The target was the archaeal large ribosomal subunit protein uL29.

Target sequence: MAIIRKSELKVIKVEEASNKLVELKKELMKYNAQIAIGTVPENAGKIREIKKTIARLNNKIMEAEKKR

Starting antibody Fv, numbered sequentially along each chain: VH: EVQLVESGGGLVQPGGSLRLSCSASGFFFYIYEMHWVRQVPGKGLVWISFTNQDSSDKAYADSVRGRFIISRDNAKNTLYLEMNNLRGEDTAVYYCARGFFYLDDWGQGTLVTVSS VL: DIQLTQSPDSLAVSLGERATINCKSSQSLSNGDGAPDSLNWYQQRPGQPPRLLIHWASTRASGVPDRFSGSGFGTDFTLTITSLQAEDVAIYYCQQSNVNPWTFGQGTKLEIK

Modelled complex:
């Protein structure tokens, strides 16, 4: 499941991107805590999608900062 | 360009207090998580603390929990570290750094020396 | 806490040659889905603050030359520097950002032979 639509990503403001990054960080930390205690995450593919979305949002923020 | 400039370091006696500041420019400070990392002269890097954008989430290394307080003022583009009940082992260069998942920009550091 | 152990503690390499630095994690940083592990590399030149080189095992930070590369997964990670230049004299640190508290390796000092 895509965490953010391509159309949303195109127009996302830096504040919105940052808020989404915080949400994704919290979700990722939850999964990492489960792994640290020996539990296998039910949906391992979601972690990959989370990290991919993080990279896309970081790129958007960096693009906005460079265009100033 | 991204700039982070720490200040407030100096010589302090054990049990004393200092407040470090980190002045930020060249980026959207208010959207980033911010961190403090320290380095004892001649030794390695040690992560100390972070705060998220609105200070609703903070964490501390065990060695400083209860003694150090991280805070930020987004209107002033400034990160702070209030250091209380200082010990000799707190002697280090203190760096501020930004990032959610890795520390992509760092300040020059400010030296704190805790000595009688 | 996750302990990171770097090897070697120091090395000397001739200009133009290859340097290899290893980082071993006390527990796996892998999430089981093939996503890049949260293991980062920093360079600290004499008298300077640290600088991010590689994030998430293998992604070069902006402005970092191609001669720096990172690899590895799970517990074993490597920083490789090819075509070594005088400006690469520094201490290199690995760092995990997988769980709090974030931790660094002890550092590896690189010198020119």
């Amino acid at each position: 499941m895509a965490i953010i639509r391509k159309s949303e990503l195109k127009v996302i403001k830096v504040e919105e991107a940052s808020n989404k990054l915080v949400e994704l960080k919290k979700e990722l930390m939850k999964y990492n805590a489960q792994i640290a205690i020996g539990t296998v995450p039910e949906n391992a593919g979601k972690i990959r999608e989370i990290k991919k979305t993080i990279a896309r949002l970081n790129n958007k923020i960096m693009e906005a900062e460079k265009k100033r | 360009e991204v700039q982070l400039v720490e200040s407030g370091g100096g010589l302090v006696q054990p049990g004393g207090s200092l407040r470090l500041s980190c002045s930020a420019s060249g980026f959207f400070f208010y959207i980033y998580e911010m961190h403090w990392v320290r380095q004892v002269p001649g030794k390695g890097l040690v992560w100390i603390s972070f705060t998220n954008q609105d200070s609703s989430d903070k964490a501390y290394a065990d060695s400083v929990r209860g003694r150090f307080i991280i805070s930020r003022d987004n209107a002033k583009n400034t990160l702070y570290l209030e250091m209380n009940n200082l010990r000799g082992e707190d002697t280090a260069v203190y760096y501020c750094a930004r990032g959610f998942f890795y520390l992509d920009d760092w300040g020059q550091g400010t030296l704190v020396t805790v000595s009688s | 806490d996750i302990q990171l152990t770097q090897s070697p503690d120091s090395l000397a390499v001739s200009l133009g040659e290859r340097a290899t630095i290893n980082c071993k994690s006390s527990q796996s940083l892998s999430n089981g889905d093939g996503a890049p592990d949260s293991l980062n590399w920093y360079q600290q030149r004499p008298g300077q603050p640290p600088r991010l080189l590689i994030h998430w095992a293998s992604t070069r930070a902006s402005g970092v030359p191609d001669r720096f590369s990172g690899s590895g997964f799970g517990t074993d990670f490597t920083l490789t520097i090819t075509s070594l230049q005088a400006e690469d004299v520094a201490i290199y640190y690995c760092q995990q950002s997988n769980v709090n508290p974030w931790t660094f390796g002890q550092g590896t000092k690189l010198e020119i032979k």

All structures and binding effects here are model predictions, and experiments might show otherwise.

The first mutant, light D33→W, was a poorer predicted binder than the starting design. The aspartate, in CDR-L1, had rested against target A44, I47 and R48 and formed a hydrogen bond to the R48 backbone. The mutant could not be placed reliably, so its contacts were unknown. A bulky indole may have fitted badly where a short, acidic side chain had lain beside an arginine.

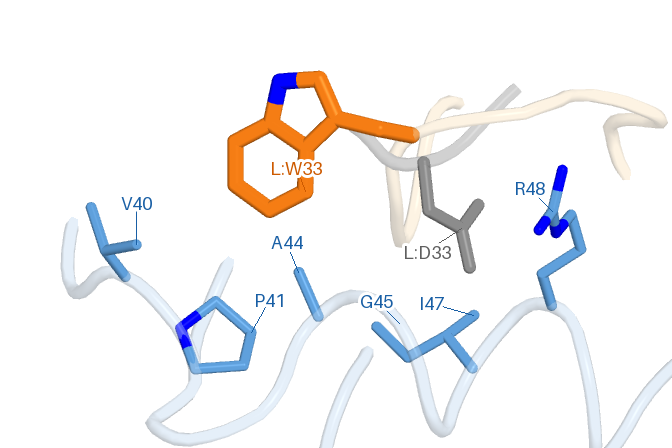
Light D33→W near target A44, I47 and R48, with the old side chain in gray, the new one in orange and target residues in blue. In every panel, a dashed line is a polar contact in that particular model; only those that persist from model to model count as bonds in the text.

Heavy F100→T / light N98→L was predicted to destabilize the complex. In CDR-H3, heavy F100 had packed against target L21 while its backbone bonded to target K25. In CDR-L3, light N98 had hydrogen-bonded to target N32 through both backbone and side chain. No dependable binding pose emerged. Threonine offers less nonpolar surface and the leucine side chain cannot hydrogen-bond, so either substitution could have been responsible.

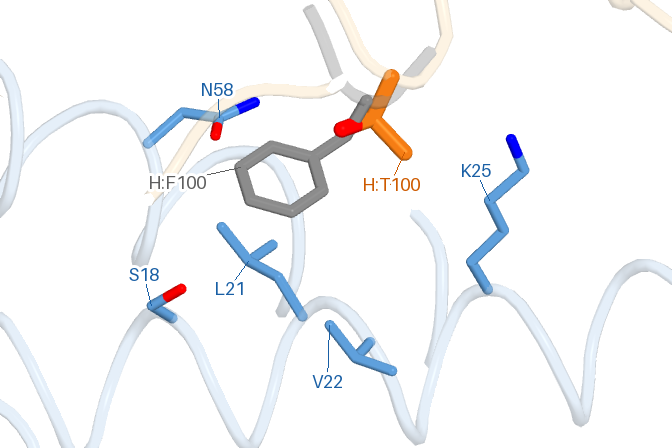
Heavy F100→T with target S18, L21, V22 and K25.

Predicted affinity was lower for heavy I31→T. This CDR-H1 isoleucine had lain against target V14, S18 and I61, with a hydrogen bond from its backbone to S18. The mutant's placement was uncertain, but threonine keeps the branched shape while adding a hydroxyl, which probably suited the aliphatic surface of target V14 and I61 less well.

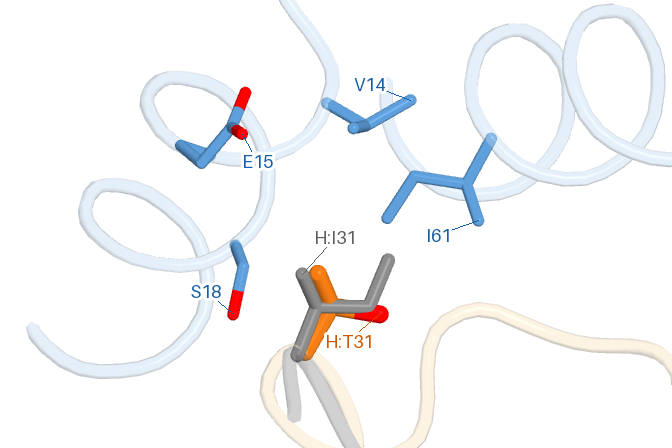
Heavy I31→T, overlaid on the earlier design's pose, with target V14, S18 and I61.

Light P36→E / light W56→V left predicted affinity essentially unchanged, and the starting design remained the current lead. The backbone of light P36 had bonded to target K51, and light W56 in CDR-L2 had covered target K51 and I54. Neither replacement held a consistent contact. Elsewhere, losses included the bond from heavy Y102 to target N58, while heavy F100 reached target V22 and new hydrogen bonds joined heavy F27 to target R68 and heavy Q53 to the target S18 backbone. These gains may have offset the losses.

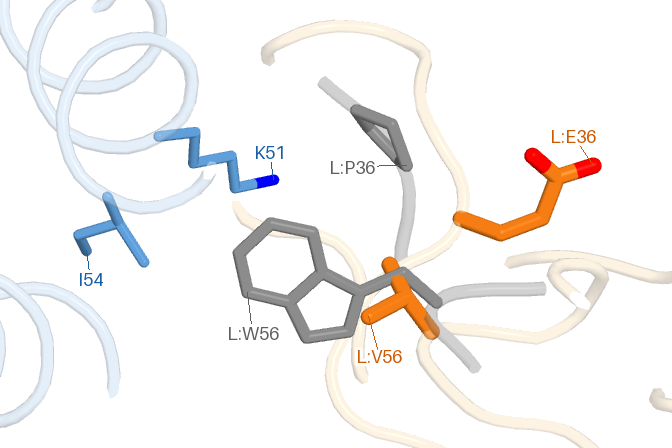
Light P36→E / light W56→V beside target K51 and I54.

Heavy Y30→E / heavy F101→H / light W56→K was a much poorer predicted binder. Heavy Y30 had contacted target E15, heavy F101 had packed against target K25 and I54, and light W56 had met target K51 and I54. The mutant had no trustworthy pose. In the earlier geometry, it would have put glutamate near a glutamate and lysine near a lysine while reducing the nonpolar cover of target I54, although these possible costs could not be separated.

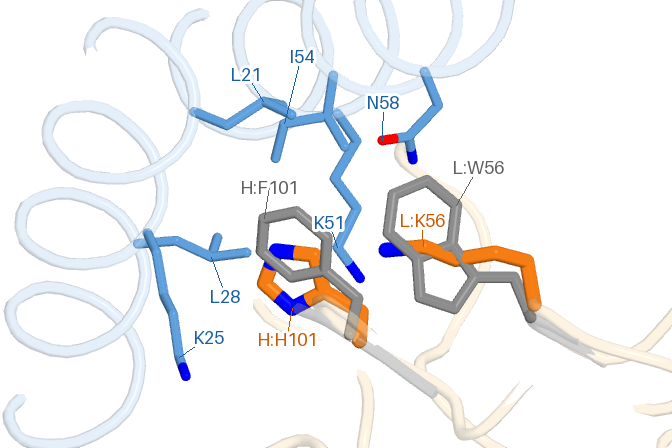
Heavy F101→H / light W56→K, overlaid on the earlier design's pose, with target K25, K51 and I54.

The single substitution heavy Y30→I lowered predicted affinity. The CDR-H1 tyrosine had both leaned on target E15 and hydrogen-bonded to it. The new contacts could not be established, but an isoleucine side chain has no donor for a carboxylate and no flat ring, suggesting that one or both features mattered.

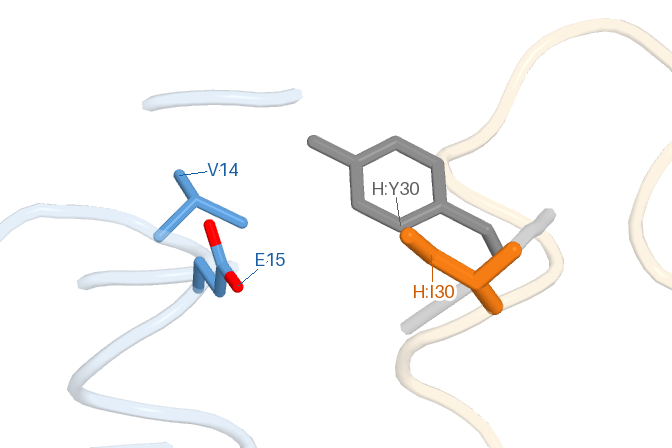
Heavy Y30→I next to target V14 and E15.

In CDR-H3, heavy Y102→L was predicted to destabilize the complex. The tyrosine had made a hydrogen bond to target N58, and the leucine mutant could not be positioned with confidence. The loss of either the hydroxyl or the aromatic ring was a plausible cause.

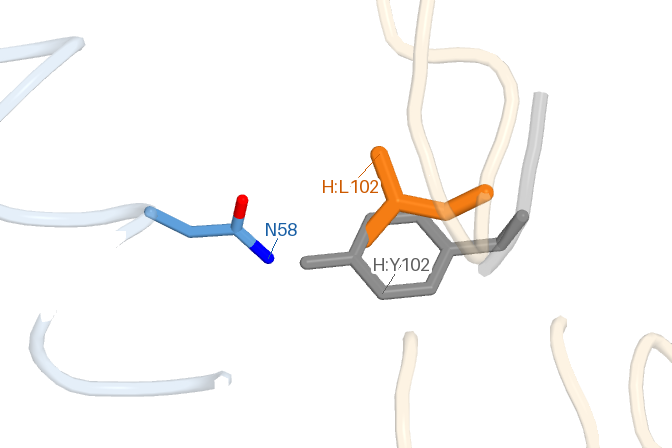
Heavy Y102→L with target N58.

At the same position, heavy Y102→W gave higher predicted affinity and became the current lead. Tryptophan only grazed target N58, so the tyrosine's hydrogen bond appeared dispensable. Heavy F100 gained packing against target V22, as did light N98 against target N32, while light D33 lost touch with target I47. Taken with the leucine result, this suggested that a large aromatic residue helped by supporting the surrounding loops.

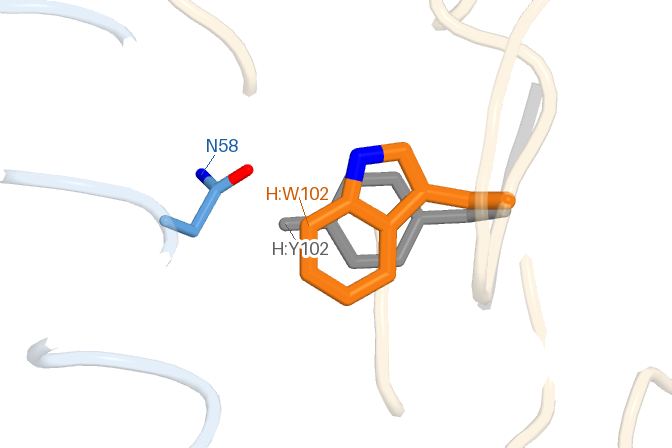
Heavy Y102→W with target N58.

Predicted affinity fell sharply with heavy R98→H / light N31→R / light G34→D. Heavy R98 had formed a salt bridge with target E65, whereas the shorter, mostly neutral histidine made no lasting contact. Light R31 kept its predecessor's contact with target I47 and added packing and a hydrogen bond to target N32. Light position 34 merely brushed target R48 before and after. Hydrogen bonds from heavy F100 to target K25 and from light S38 to target K51 also disappeared. The broken salt bridge was a likely contributor, but it was not tested alone.

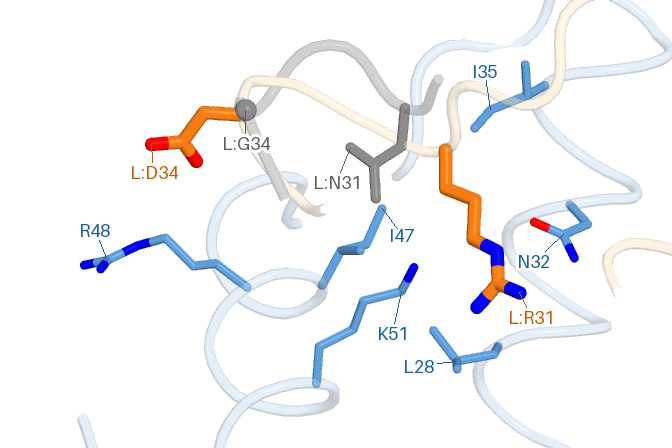
Light N31→R / light G34→D among target N32, I47 and R48.

Heavy Y30→H / light N31→L was predicted to stabilize the complex, and both substitutions were carried forward. Histidine, also a ring able to donate a hydrogen bond, preserved the bonding and packing with target E15. Where light N31 had touched only target I47, leucine lay against target Y31, N32, I35 and I47. Heavy I31 also reached target E15, although light D33 lost its bond to the target R48 backbone and light A35 no longer rested on that residue. Fuller coverage of a largely nonpolar patch may explain the gain, though neither substitution was isolated.

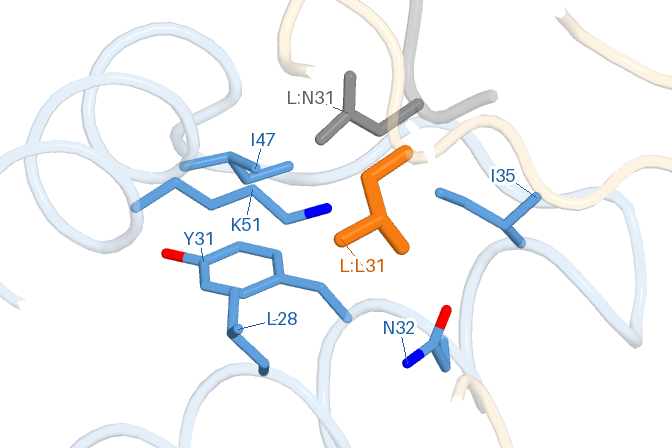
Light N31→L with target Y31, N32, I35 and I47.

Heavy F27→Y / heavy F50→Y / light L31→N was a poorer predicted binder than the current lead. Heavy Y27 made a backbone hydrogen bond to target R68, which the phenylalanine had only skimmed, and heavy position 50 in CDR-H2 stayed at the fringe of target K25. The restored light N31 kept target I47 but gave up target Y31, N32 and I35. This was consistent with a preference for leucine there, without excluding a cost from the tyrosines.

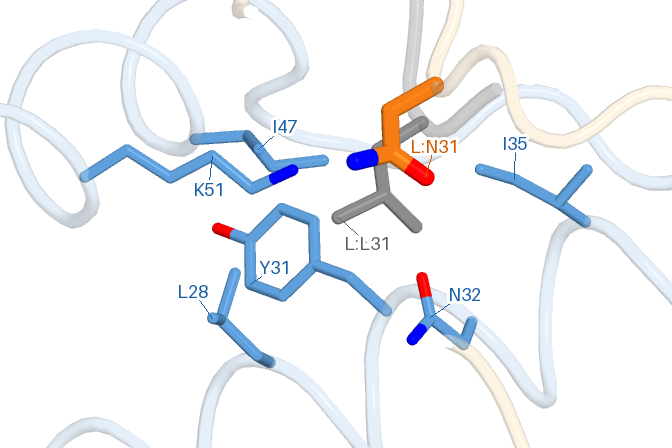
Light L31→N with target Y31, N32, I35 and I47.

For heavy H30→N / heavy I31→L / light N98→F, predicted affinity was lower. Heavy N30 did not maintain the histidine's hold on target E15, and heavy L31, branched differently from isoleucine, lost target I61. Light F98 exchanged a side-chain hydrogen bond to target N32 for packing against target I35. Heavy F28 also parted from target V14, so a looser fit of CDR-H1 was one possible explanation.

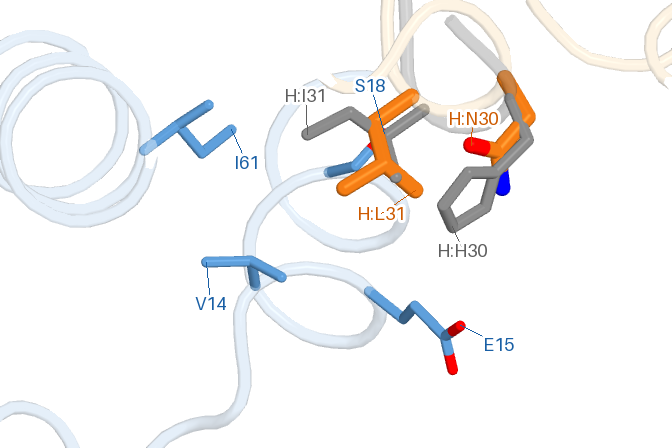
Heavy H30→N / heavy I31→L near target V14, E15, S18 and I61.

Heavy I31→D was predicted to destabilize the complex severely. The isoleucine had been nestled among target V14, E15, S18 and I61, and no reliable pose was obtained for its replacement. Aspartate would have brought a charge onto nonpolar surface and close to the like charge of target E15, which fitted with the milder penalty seen earlier for neutral threonine.

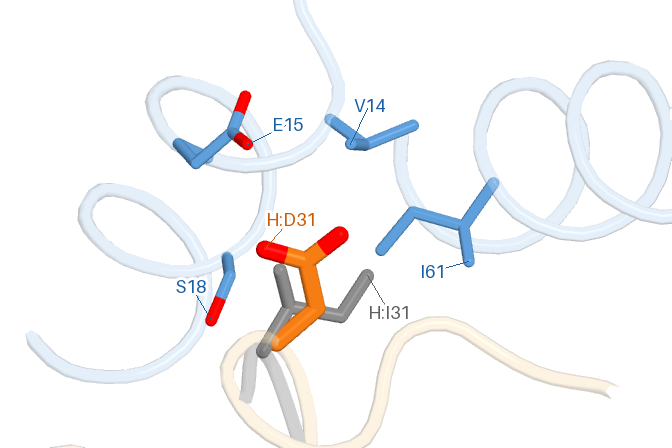
Heavy I31→D, overlaid on the earlier design's pose, with target V14, E15, S18 and I61.

Heavy F27→N / heavy I31→V / light S62→Y was a better predicted binder and replaced the current lead. Valine no longer packed against target E15 or S18, but it retained target V14 and I61 and the backbone bond to S18. Heavy position 27 remained marginal, just touching target R68. Light Y62 lightly met target M62 and K66, where serine had made no regular contact, and heavy Y32 lost its packing against target E65. These contacts did not clearly explain the improvement or assign it to one substitution.

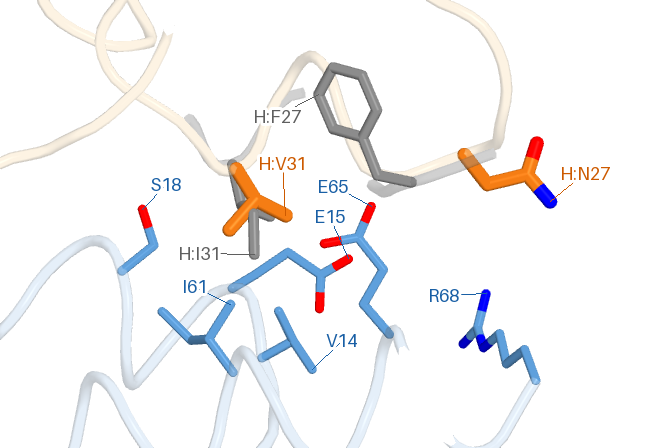
Heavy F27→N / heavy I31→V with target V14, S18, I61 and R68.

Light S38→D made no appreciable difference to predicted affinity and was not retained. In the current lead this CDR-L1 serine had no persistent target contact, whereas aspartate formed a salt bridge with target K51. Nearby light G34, A35 and P36 picked up contacts, but light D33 lost its packing against target K51 and its backbone bond to target R48, and heavy W102 lost contact with target N58. The new charge pair appeared to rearrange the interface without net benefit.

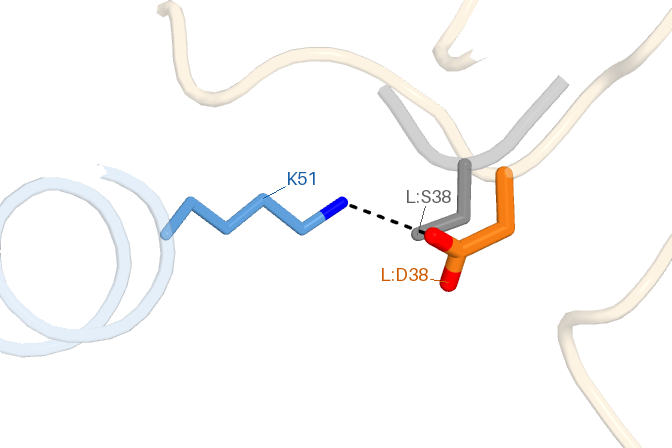
Light S38→D beside target K51.

Heavy H30→G / heavy F101→M / light D33→F had far lower predicted affinity. Glycine removed the interaction with target E15, and methionine kept target K25 but lost target I54. Light F33 still lay against target A44 and I47, yet lacked the aspartate's contacts with target R48 and K51, including a salt bridge to the lysine. Some repacking around heavy V31 and F100 evidently did not compensate, and any of the substitutions could have contributed.

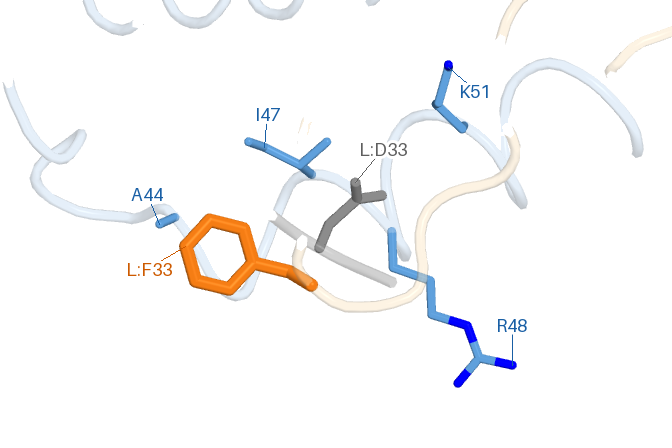
Light D33→F with target A44, I47, R48 and K51.

The best design overall carried heavy F27→N / Y30→H / I31→V / Y102→W and light N31→L / S62→Y. It was a far better predicted binder than the starting design, and its interface was modelled with moderate confidence.

Final design: VH: EVQLVESGGGLVQPGGSLRLSCSASGNFFHVYEMHWVRQVPGKGLVWISFTNQDSSDKAYADSVRGRFIISRDNAKNTLYLEMNNLRGEDTAVYYCARGFFWLDDWGQGTLVTVSS VL: DIQLTQSPDSLAVSLGERATINCKSSQSLSLGDGAPDSLNWYQQRPGQPPRLLIHWASTRAYGVPDRFSGSGFGTDFTLTITSLQAEDVAIYYCQQSNVNPWTFGQGTKLEIK

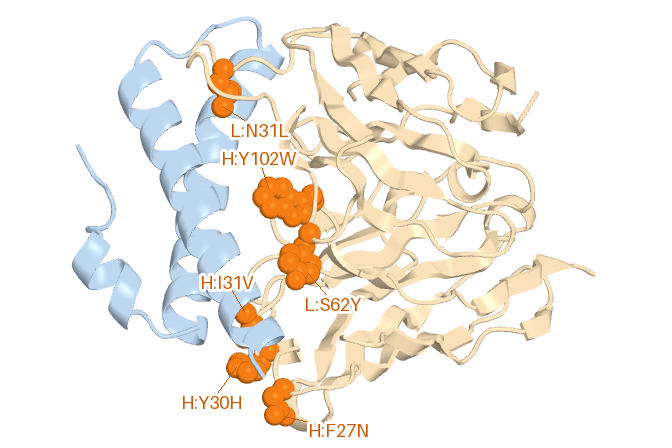
The final complex, with the target in pale blue, the binder in pale orange and side chains that differ from the start as orange spheres.

The predictions favored nonpolar side chains fitted to the target's helical surfaces, bordered by partners for its charged residues. In CDR-H1, this meant a beta-branched aliphatic residue, valine or isoleucine, at heavy 31 against target V14 and I61, and a hydrogen-bonding ring, histidine or tyrosine, at heavy 30 against target E15. Heavy F28 and Y32 also lined this region but were never varied. In CDR-H3, the favored arrangement placed heavy F100 on target L21 and V22, heavy F101 on target K25 and I54, and tryptophan at heavy 102, the only improvement traced to a single substitution. Leucine appeared to suit light 31, facing target Y31, I35 and I47.

The favored design also paired heavy R98 with target E65, heavy E33 with target K25 and light D33 with target K51. The predictions argued against polar or acidic residues at heavy 31, aliphatic replacements for the rings at heavy 30 and 102, and bulky aromatics at light 33. Less directly, the combined mutants argued against removing heavy R98 or the CDR-H3 phenylalanines, and against setting like charges opposite target E15 or K51. A further acidic partner for target K51 brought no predicted gain.